Designing a nanobody against a bacterial response regulatory domain

A phenylalanine, next to a leucine in a surface loop, is the most distinctive residue of this site on a bacterial response regulatory domain-containing protein. A pair of glutamates and a tryptophan lie on neighbouring loops. All structures and binding effects described here came from computation, not from measurement.

Target sequence: MHRILIVSEEEFLCDVIRLSLAGMRADVRCAPGVAAMERLSRRMLFDLVIVVGTSLFFSGRDVVRILRPPGLRKPLVYVVAWQQAEQSVLSLLECGVDQYLTFPVSLQRLRMKVANDLNRQL

Starting nanobody: QVKLEESGGGLVQAGGSLRLSCAASGRTSSLVEMGWFRQTPGKERELVAAIKLSSGSTHYADSVKGRFTISRDNAKSTVYLQMNSLKPEDTAVYYCAAETPGGKNSYWGPGTQVTVSS

In silico complex, binder last:
Amino acid sequence: MHRILIVSEEEFLCDVIRLSLAGMRADVRCAPGVAAMERLSRRMLFDLVIVVGTSLFFSGRDVVRILRPPGLRKPLVYVVAWQQAEQSVLSLLECGVDQYLTFPVSLQRLRMKVANDLNRQL
Amino acid sequence: QVKLEESGGGLVQAGGSLRLSCAASGRTSSLVEMGWFRQTPGKERELVAAIKLSSGSTHYADSVKGRFTISRDNAKSTVYLQMNSLKPEDTAVYYCAAETPGGKNSYWGPGTQVTVSS
Repeated sequence: MHRILIVSEEEFLCDVIRLSLAGMRADVRCAPGVAAMERLSRRMLFDLVIVVGTSLFFSGRDVVRILRPPGLRKPLVYVVAWQQAEQSVLSLLECGVDQYLTFPVSLQRLRMKVANDLNRQL
Repeated sequence: QVKLEESGGGLVQAGGSLRLSCAASGRTSSLVEMGWFRQTPGKERELVAAIKLSSGSTHYADSVKGRFTISRDNAKSTVYLQMNSLKPEDTAVYYCAAETPGGKNSYWGPGTQVTVSS
């Protein structure tokens, strides 16, 4: 059973992502920000963290830095956000973000990518 | 649409202080966060400080904690950055930023130069 954390300051956006993952063999949790994410990570290991939207307070780069020590490849980190400039997306991928997806266009695509990536880790 | 305009930049000696202001105009009621970034030549733009407009909660880069204070005046749609104990490494162009929920829209000001001489 996989453990997935959704980090979103907007509860509605978390609910949309959670709906796209419904019926998967996964324990899906939400954190409203980095502080809650860090508290949960002290009690649980996550296979995947999905950062939803953008915020001046944190980014996918921060999630990778905080939760994935150098030399490790877990948790996987996705960013699901509104359309951004190409350079901004490339910068996130270079920092270790594993997927960037444009919300809300492809919830089915998000589910497929999650299923594929978590199955490979098995 | 939102427009951001910074002011208060300039030249100051090391150890001195400056106060930056960023006034937001337009459809500002949708904004949920504002903050300050800075950029030096050859480096990526970095976060300095951010504030939640509704709660007043703040976040600071480690390099400025204890020296810089972000604050807001929601009635004026303005945020401030009080910069104390300035160092030459604080020299940069400072940009104001604002976001709507989830970062659906992000807005940036044109930037204001801060120069700290030794």

Residues are numbered sequentially along each chain, not by an antibody scheme. In the starting model, the binder's Glu33 (CDR1) and Ala50 (CDR2) lay against the target's Leu56 and Phe57, while its Lys52 (CDR2) formed a salt bridge with the target's Glu9. CDR3 ran along the target's Thr54 and reached Glu10 and Trp82. Every change was made in the binder, on the running best, which at first was the starting design.

1. The S57T/H59Y/G103S mutant was predicted to bind far less tightly than the running best. No reliable pose emerged. In CDR2, Ser57 had grazed the target's Phe57 and His59 had rested on it, while in CDR3 Gly103 had made a backbone hydrogen bond with the target's Thr54. With the changes made together, none could be singled out.

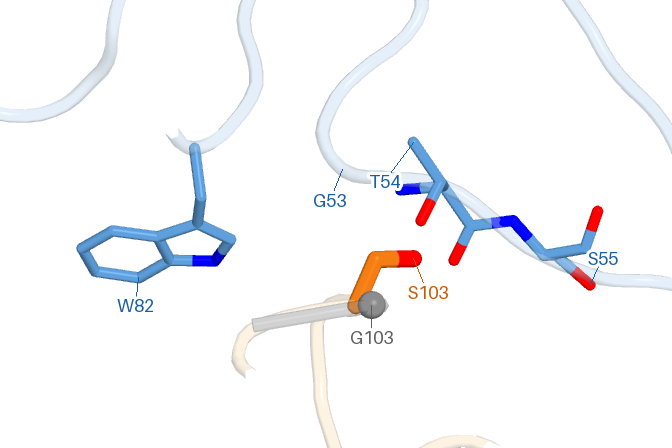
G103S laid onto the earlier pose, with the old side chain in gray, the new one in orange and the target's Gly53, Thr54, Ser55 and Trp82 in blue. Each close-up shows one of several predicted models, with close polar atoms joined by dashes; the description keeps to bonds found in a majority of the models.

2. In our computational screen, G103A was predicted to weaken binding greatly. Ala103 only brushed the target's Thr54 and Ser55, and the backbone hydrogen bond was gone. The binder shifted, gaining contacts with the target's Phe57 but loosening the hold of its own Glu33 and Lys52. Glycine probably allowed a close approach or a backbone shape that even a methyl group disturbed.

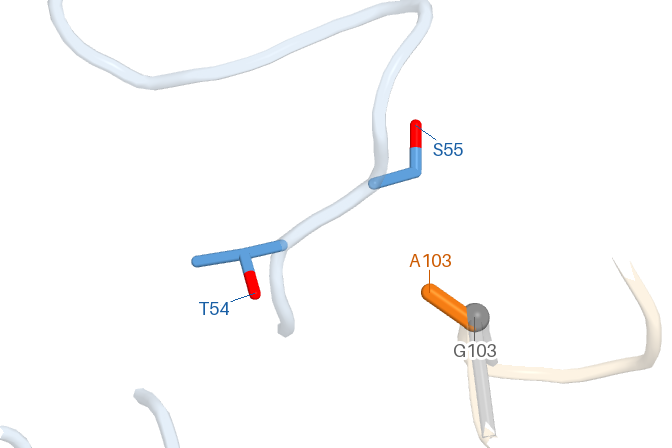
G103A beside the target's Thr54 and Ser55, with the old binder laid onto the new pose.

3. Upon K104E, the modelled complex formed far less readily. Lys104 in CDR3 had lain against the target's Trp82, and the mutant had no dependable pose. Lysine offers an aromatic ring a long hydrocarbon chain and a positive charge, so the shorter, negative glutamate may have been a poor partner.

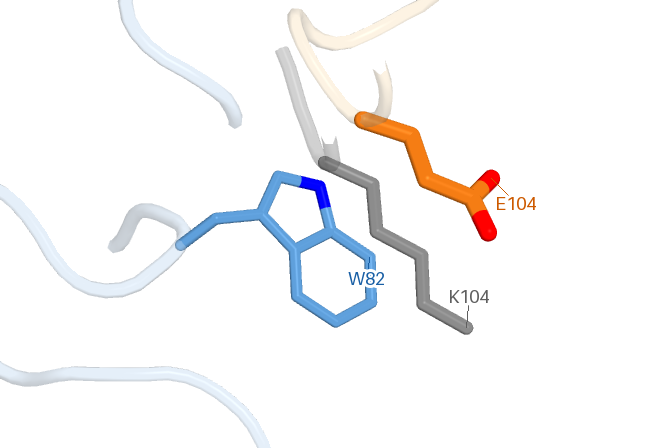
K104E and the target's Trp82.

4. The G35F/S57Y/T58V changes severely hurt predicted binding. Gly35 in CDR1 had just reached the target's Leu56, and Ser57 and Thr58 in CDR2 had skimmed the target's Phe57. The new aromatic rings may have crowded this surface, but without a credible pose the cause stayed open.

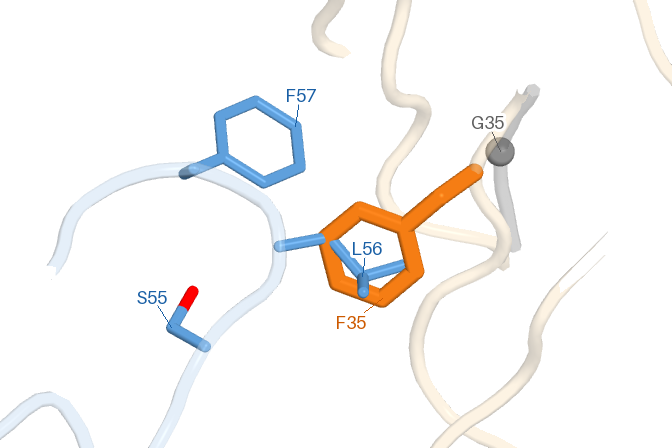
G35F laid onto the earlier pose, near the target's Ser55, Leu56 and Phe57.

5. The complex with the G102H mutant was computed to be less tight than that of the running best. His102 in CDR3 kept the glycine's backbone hydrogen bond with the target's Thr54, touched its Leu13 and hydrogen-bonded to its Glu10. However, the binder's Pro101 lost contact with Glu10. The ring may have displaced a neighbour that had fitted better.

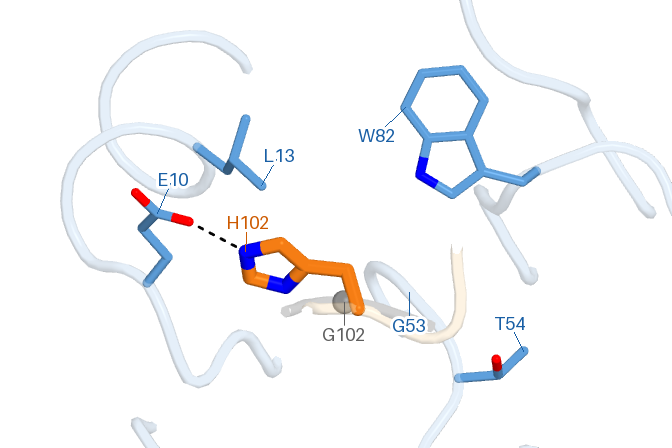
G102H among the target's Glu10, Leu13, Thr54 and Trp82.

6. In the screen, G102A was predicted to strengthen binding. Ala102 preserved the backbone bond with the target's Thr54 and added a contact with its Trp82. The methyl group seemed to fill a small space without disturbing its neighbours. This mutant became the running best.

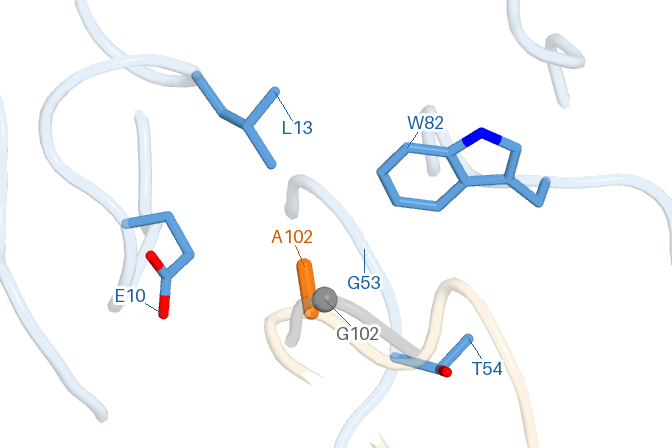
G102A among the target's Glu10, Leu13, Thr54 and Trp82.

7. With G35V/K52Q/A102L, the complex was expected to form far less readily. No trustworthy pose was found. Glutamine removed the charge that Lys52 had offered the target's Glu9, while valine and leucine added bulk where the binder had met the target's Leu56 and Trp82, respectively. Any of these could have been responsible.

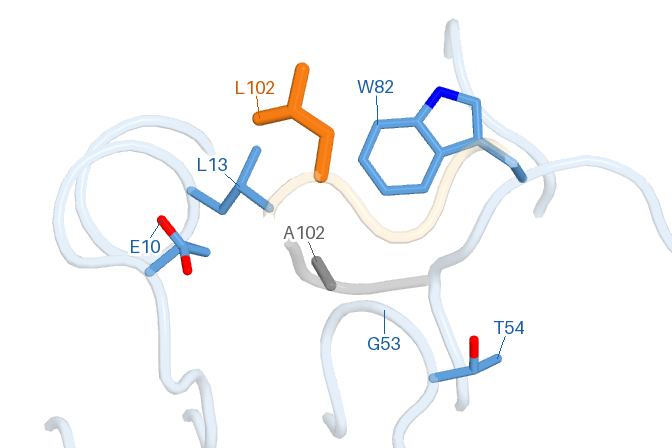
A102L laid onto the earlier pose, near the target's Glu10, Leu13, Thr54 and Trp82.

8. The G35K/I51V/S57P changes badly hurt computed binding. The original residues had only grazed the target, Gly35 at Leu56 and the CDR2 pair at Phe57, yet the mutant found no settled pose. A charge beside a nonpolar side chain and a proline constraining CDR2 were both plausible causes.

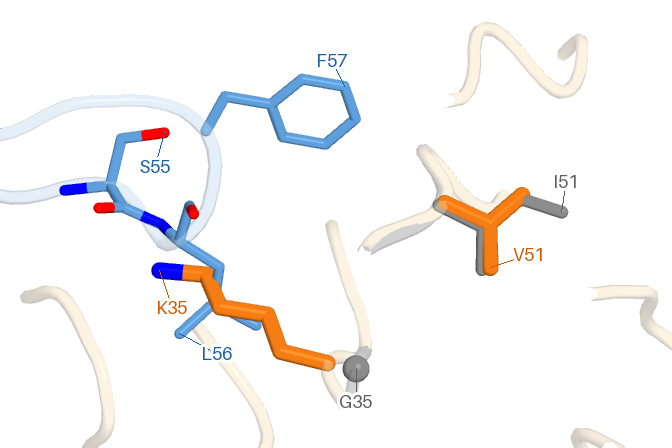
G35K and I51V laid onto the earlier pose, near the target's Ser55, Leu56 and Phe57.

9. The G35M mutant was predicted to bind much less tightly than the running best. This change alone left no convincing pose, although methionine is flexible and would ordinarily suit the target's Leu56. Every mutant that had replaced Gly35 fared similarly, suggesting that its light contact reflected a lack of room for a side chain.

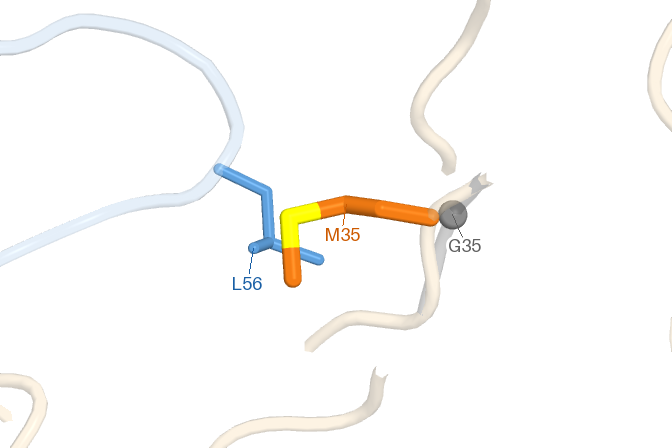
G35M laid onto the earlier pose, beside the target's Leu56.

10. Our screen predicted that K52L would sharply weaken binding. Leu52 still touched the target's Glu9, but lost the lysine's salt bridge and its contact with the target's Phe57. The binder shifted, bringing its Phe37, Leu47 and Ala97 onto Phe57, while its Glu33 lost hydrogen bonds to the target's Ser55 and Leu56. Lys52 had probably offset the repulsion between Glu33 and Glu9.

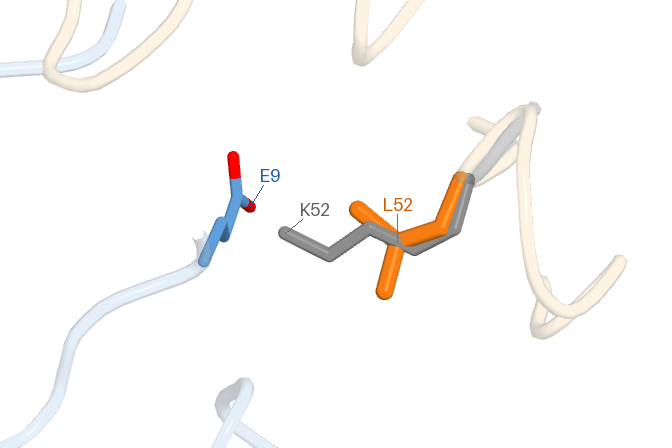
K52L and the target's Glu9, with the old binder laid onto the new pose.

11. Upon M34F/I51L/K52V, the complex formed far less readily in the model. It had no reliable pose. Met34 in CDR1 had brushed the target's Leu56, and Ile51 its Phe57. Valine again took away the positive charge facing the target's Glu9, which fitted the K52L result, though the accompanying changes may have contributed.

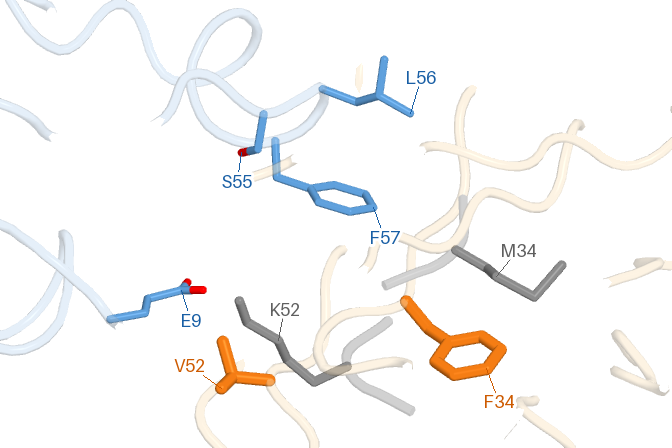
K52V and M34F near the target's Glu9, Ser55, Leu56 and Phe57.

12. The E33S/A50I/A97V changes were predicted to hurt binding severely. No pose could be trusted. Serine removed a negative charge near the target's Glu9, but also the long side chain that had lain along its Ser55, Leu56 and Phe57. Branched residues at binder positions 50 and 97 may also have crowded that loop.

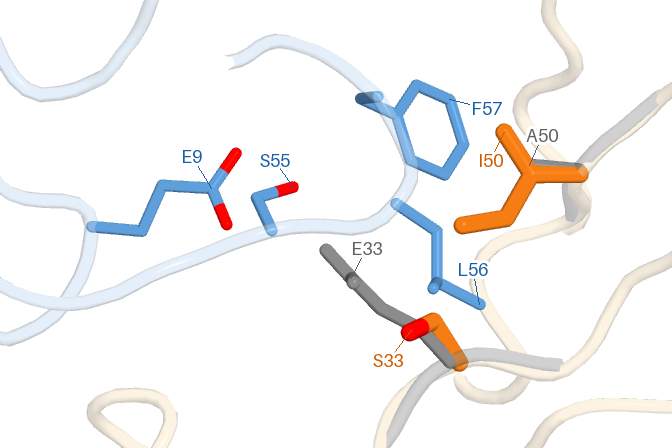
E33S and A50I laid onto the earlier pose, near the target's Glu9, Ser55, Leu56 and Phe57.

13. The E33R/S57D/A102G mutant was predicted to bind more tightly than the running best. Arg33 turned a charge clash with the target's Glu9 into a salt bridge and stayed on its Phe57. Asp57 made no lasting contact, and the restored Gly102 traded the Trp82 contact for a backbone hydrogen bond to Glu9. As the pose shifted, the binder's Lys52 and His59 let go, its framework Phe37 and Leu47 settled on Phe57, and its Glu99 hydrogen-bonded to the target's Ser55. The charge reversal was an attractive explanation, but was never tested alone. All three changes were carried forward.

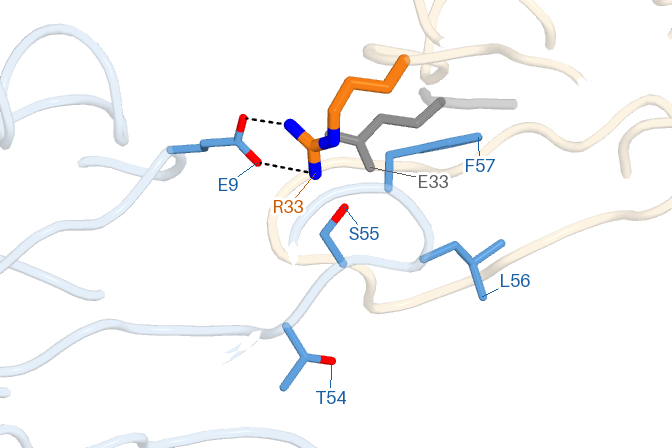
E33R with the target's Glu9, Thr54, Ser55, Leu56 and Phe57.

14. In the screen, A50G was predicted to leave binding about unchanged. Ala50 had rested against the target's Phe57, which glycine hardly reached. The methyl group apparently added little, perhaps because other residues also covered the ring. The running best kept its alanine.

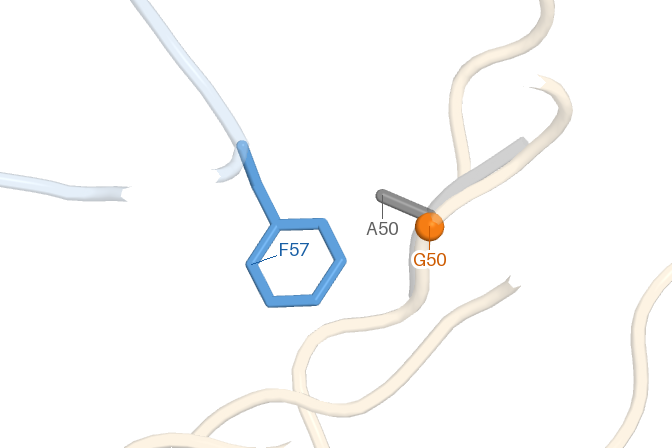
A50G and the target's Phe57.

15. With M34W/A97L/S106V, the modelled complex formed less readily. Trp34, like the methionine, only skimmed the target's Phe57. In CDR3, Leu97 added the target's Leu56 to its contact with Phe57, whereas Val106 largely lost the serine's contact with Leu56. The extra nonpolar bulk brought no net gain, and the contacts did not reveal which change mattered.

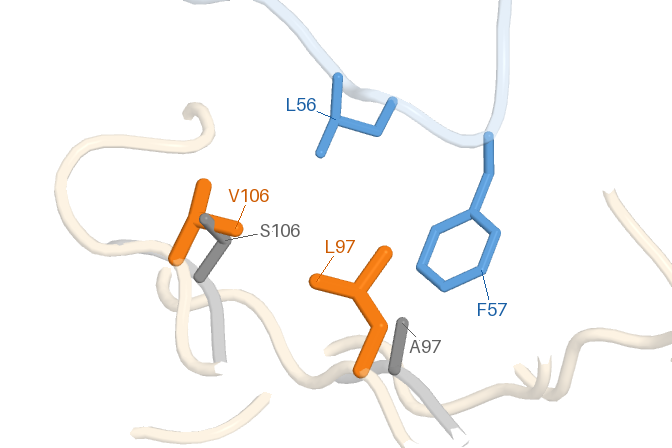
A97L and S106V beside the target's Leu56 and Phe57.

16. The V32K change hurt predicted binding. Val32 in CDR1 had scarcely reached the target's Glu9, whereas Lys32 formed salt bridges with both Glu9 and Glu10. At the same time, the binder's Gly102 lost its backbone hydrogen bond to Glu9. Exposed salt bridges often gain little over contact with water, and these may not have repaid that loss.

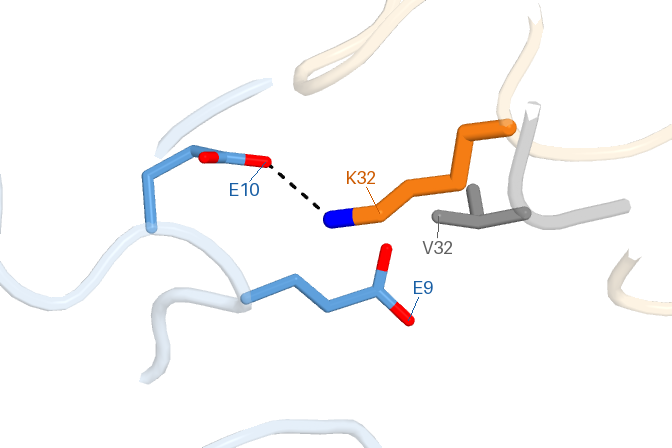
K32 of the V32K mutant with the target's Glu9 and Glu10.

17. The complex with the G102D mutant was computed to be tighter than that of the running best. Asp102 kept the glycine's backbone bonds with the target's Glu9 and Thr54. Its side chain hydrogen-bonded to the target's Ser8 and the backbone of Glu9, and fitted against Val52 and Trp82. These interactions apparently outweighed the like charge of Glu9, which the binder's Arg33 may have softened. This mutant became the running best.

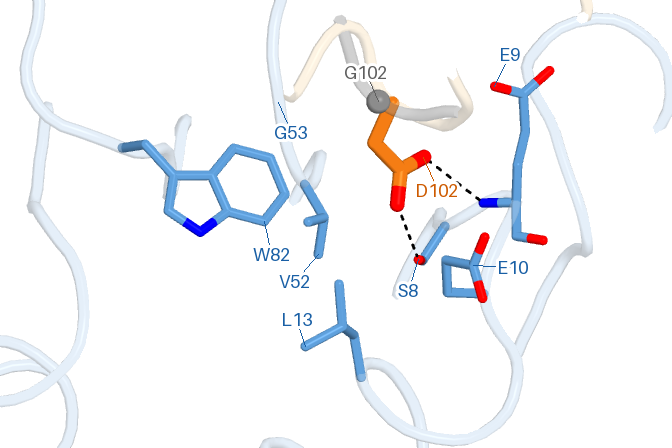
G102D among the target's Ser8, Glu9, Val52 and Trp82.

18. Our screen predicted that A98Y would greatly weaken binding. Ala98, at the base of CDR3, had lightly touched the target's Leu56 and Phe57, and the mutant had no dependable pose. The large ring may have obstructed that loop or distorted CDR3.

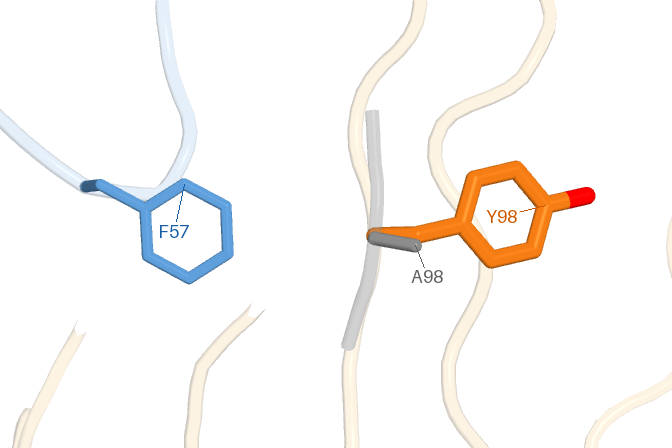
A98Y laid onto the earlier pose, beside the target's Phe57.

The best design overall was mutant 17, which differed from the start by E33R/S57D/G102D. It was predicted to bind far better than the starting nanobody, with a confidently modelled interface.

Final sequence: QVKLEESGGGLVQAGGSLRLSCAASGRTSSLVRMGWFRQTPGKERELVAAIKLSSGDTHYADSVKGRFTISRDNAKSTVYLQMNSLKPEDTAVYYCAAETPDGKNSYWGPGTQVTVSS

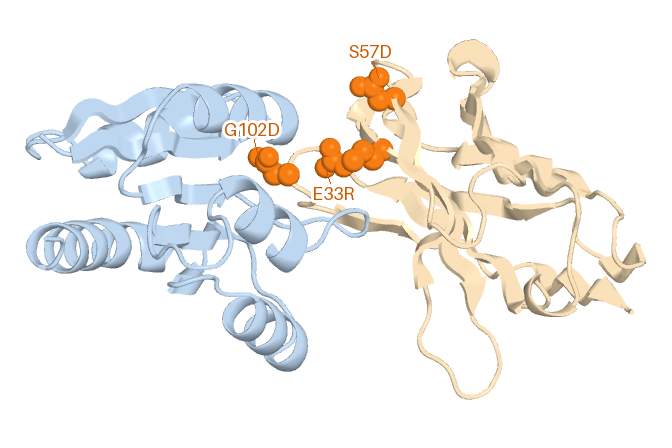
The whole final complex, with the target in pale blue, the binder in pale orange and the side chains that differ from the start as orange spheres.

Taken together, the predictions favored a close-fitting cradle for the target's Leu56 and Phe57. The binder supplied it through framework Phe37, Leu47 and Trp108, helped by small residues at 50, 97 and 106, and by Glu99 hydrogen-bonding to the same loop. The target's Glu9 was best served by a positive partner, finally Arg33. The recess around its Ser8, Val52 and Trp82 suited a compact side chain at binder position 102, especially aspartate, with the backbone bonded to Thr54. Beside it, the binder kept Pro101 against Glu10 and Lys104 against Trp82.

The predictions argued against replacing the binder's Gly35 or Gly103, placing a large ring at 98 or 102, making 104 acidic, or removing the only positive charge paired with the target's Glu9. New contacts were favored when they preserved the existing hydrogen bonds and packing, and even extra salt bridges did not pay when a backbone bond was lost.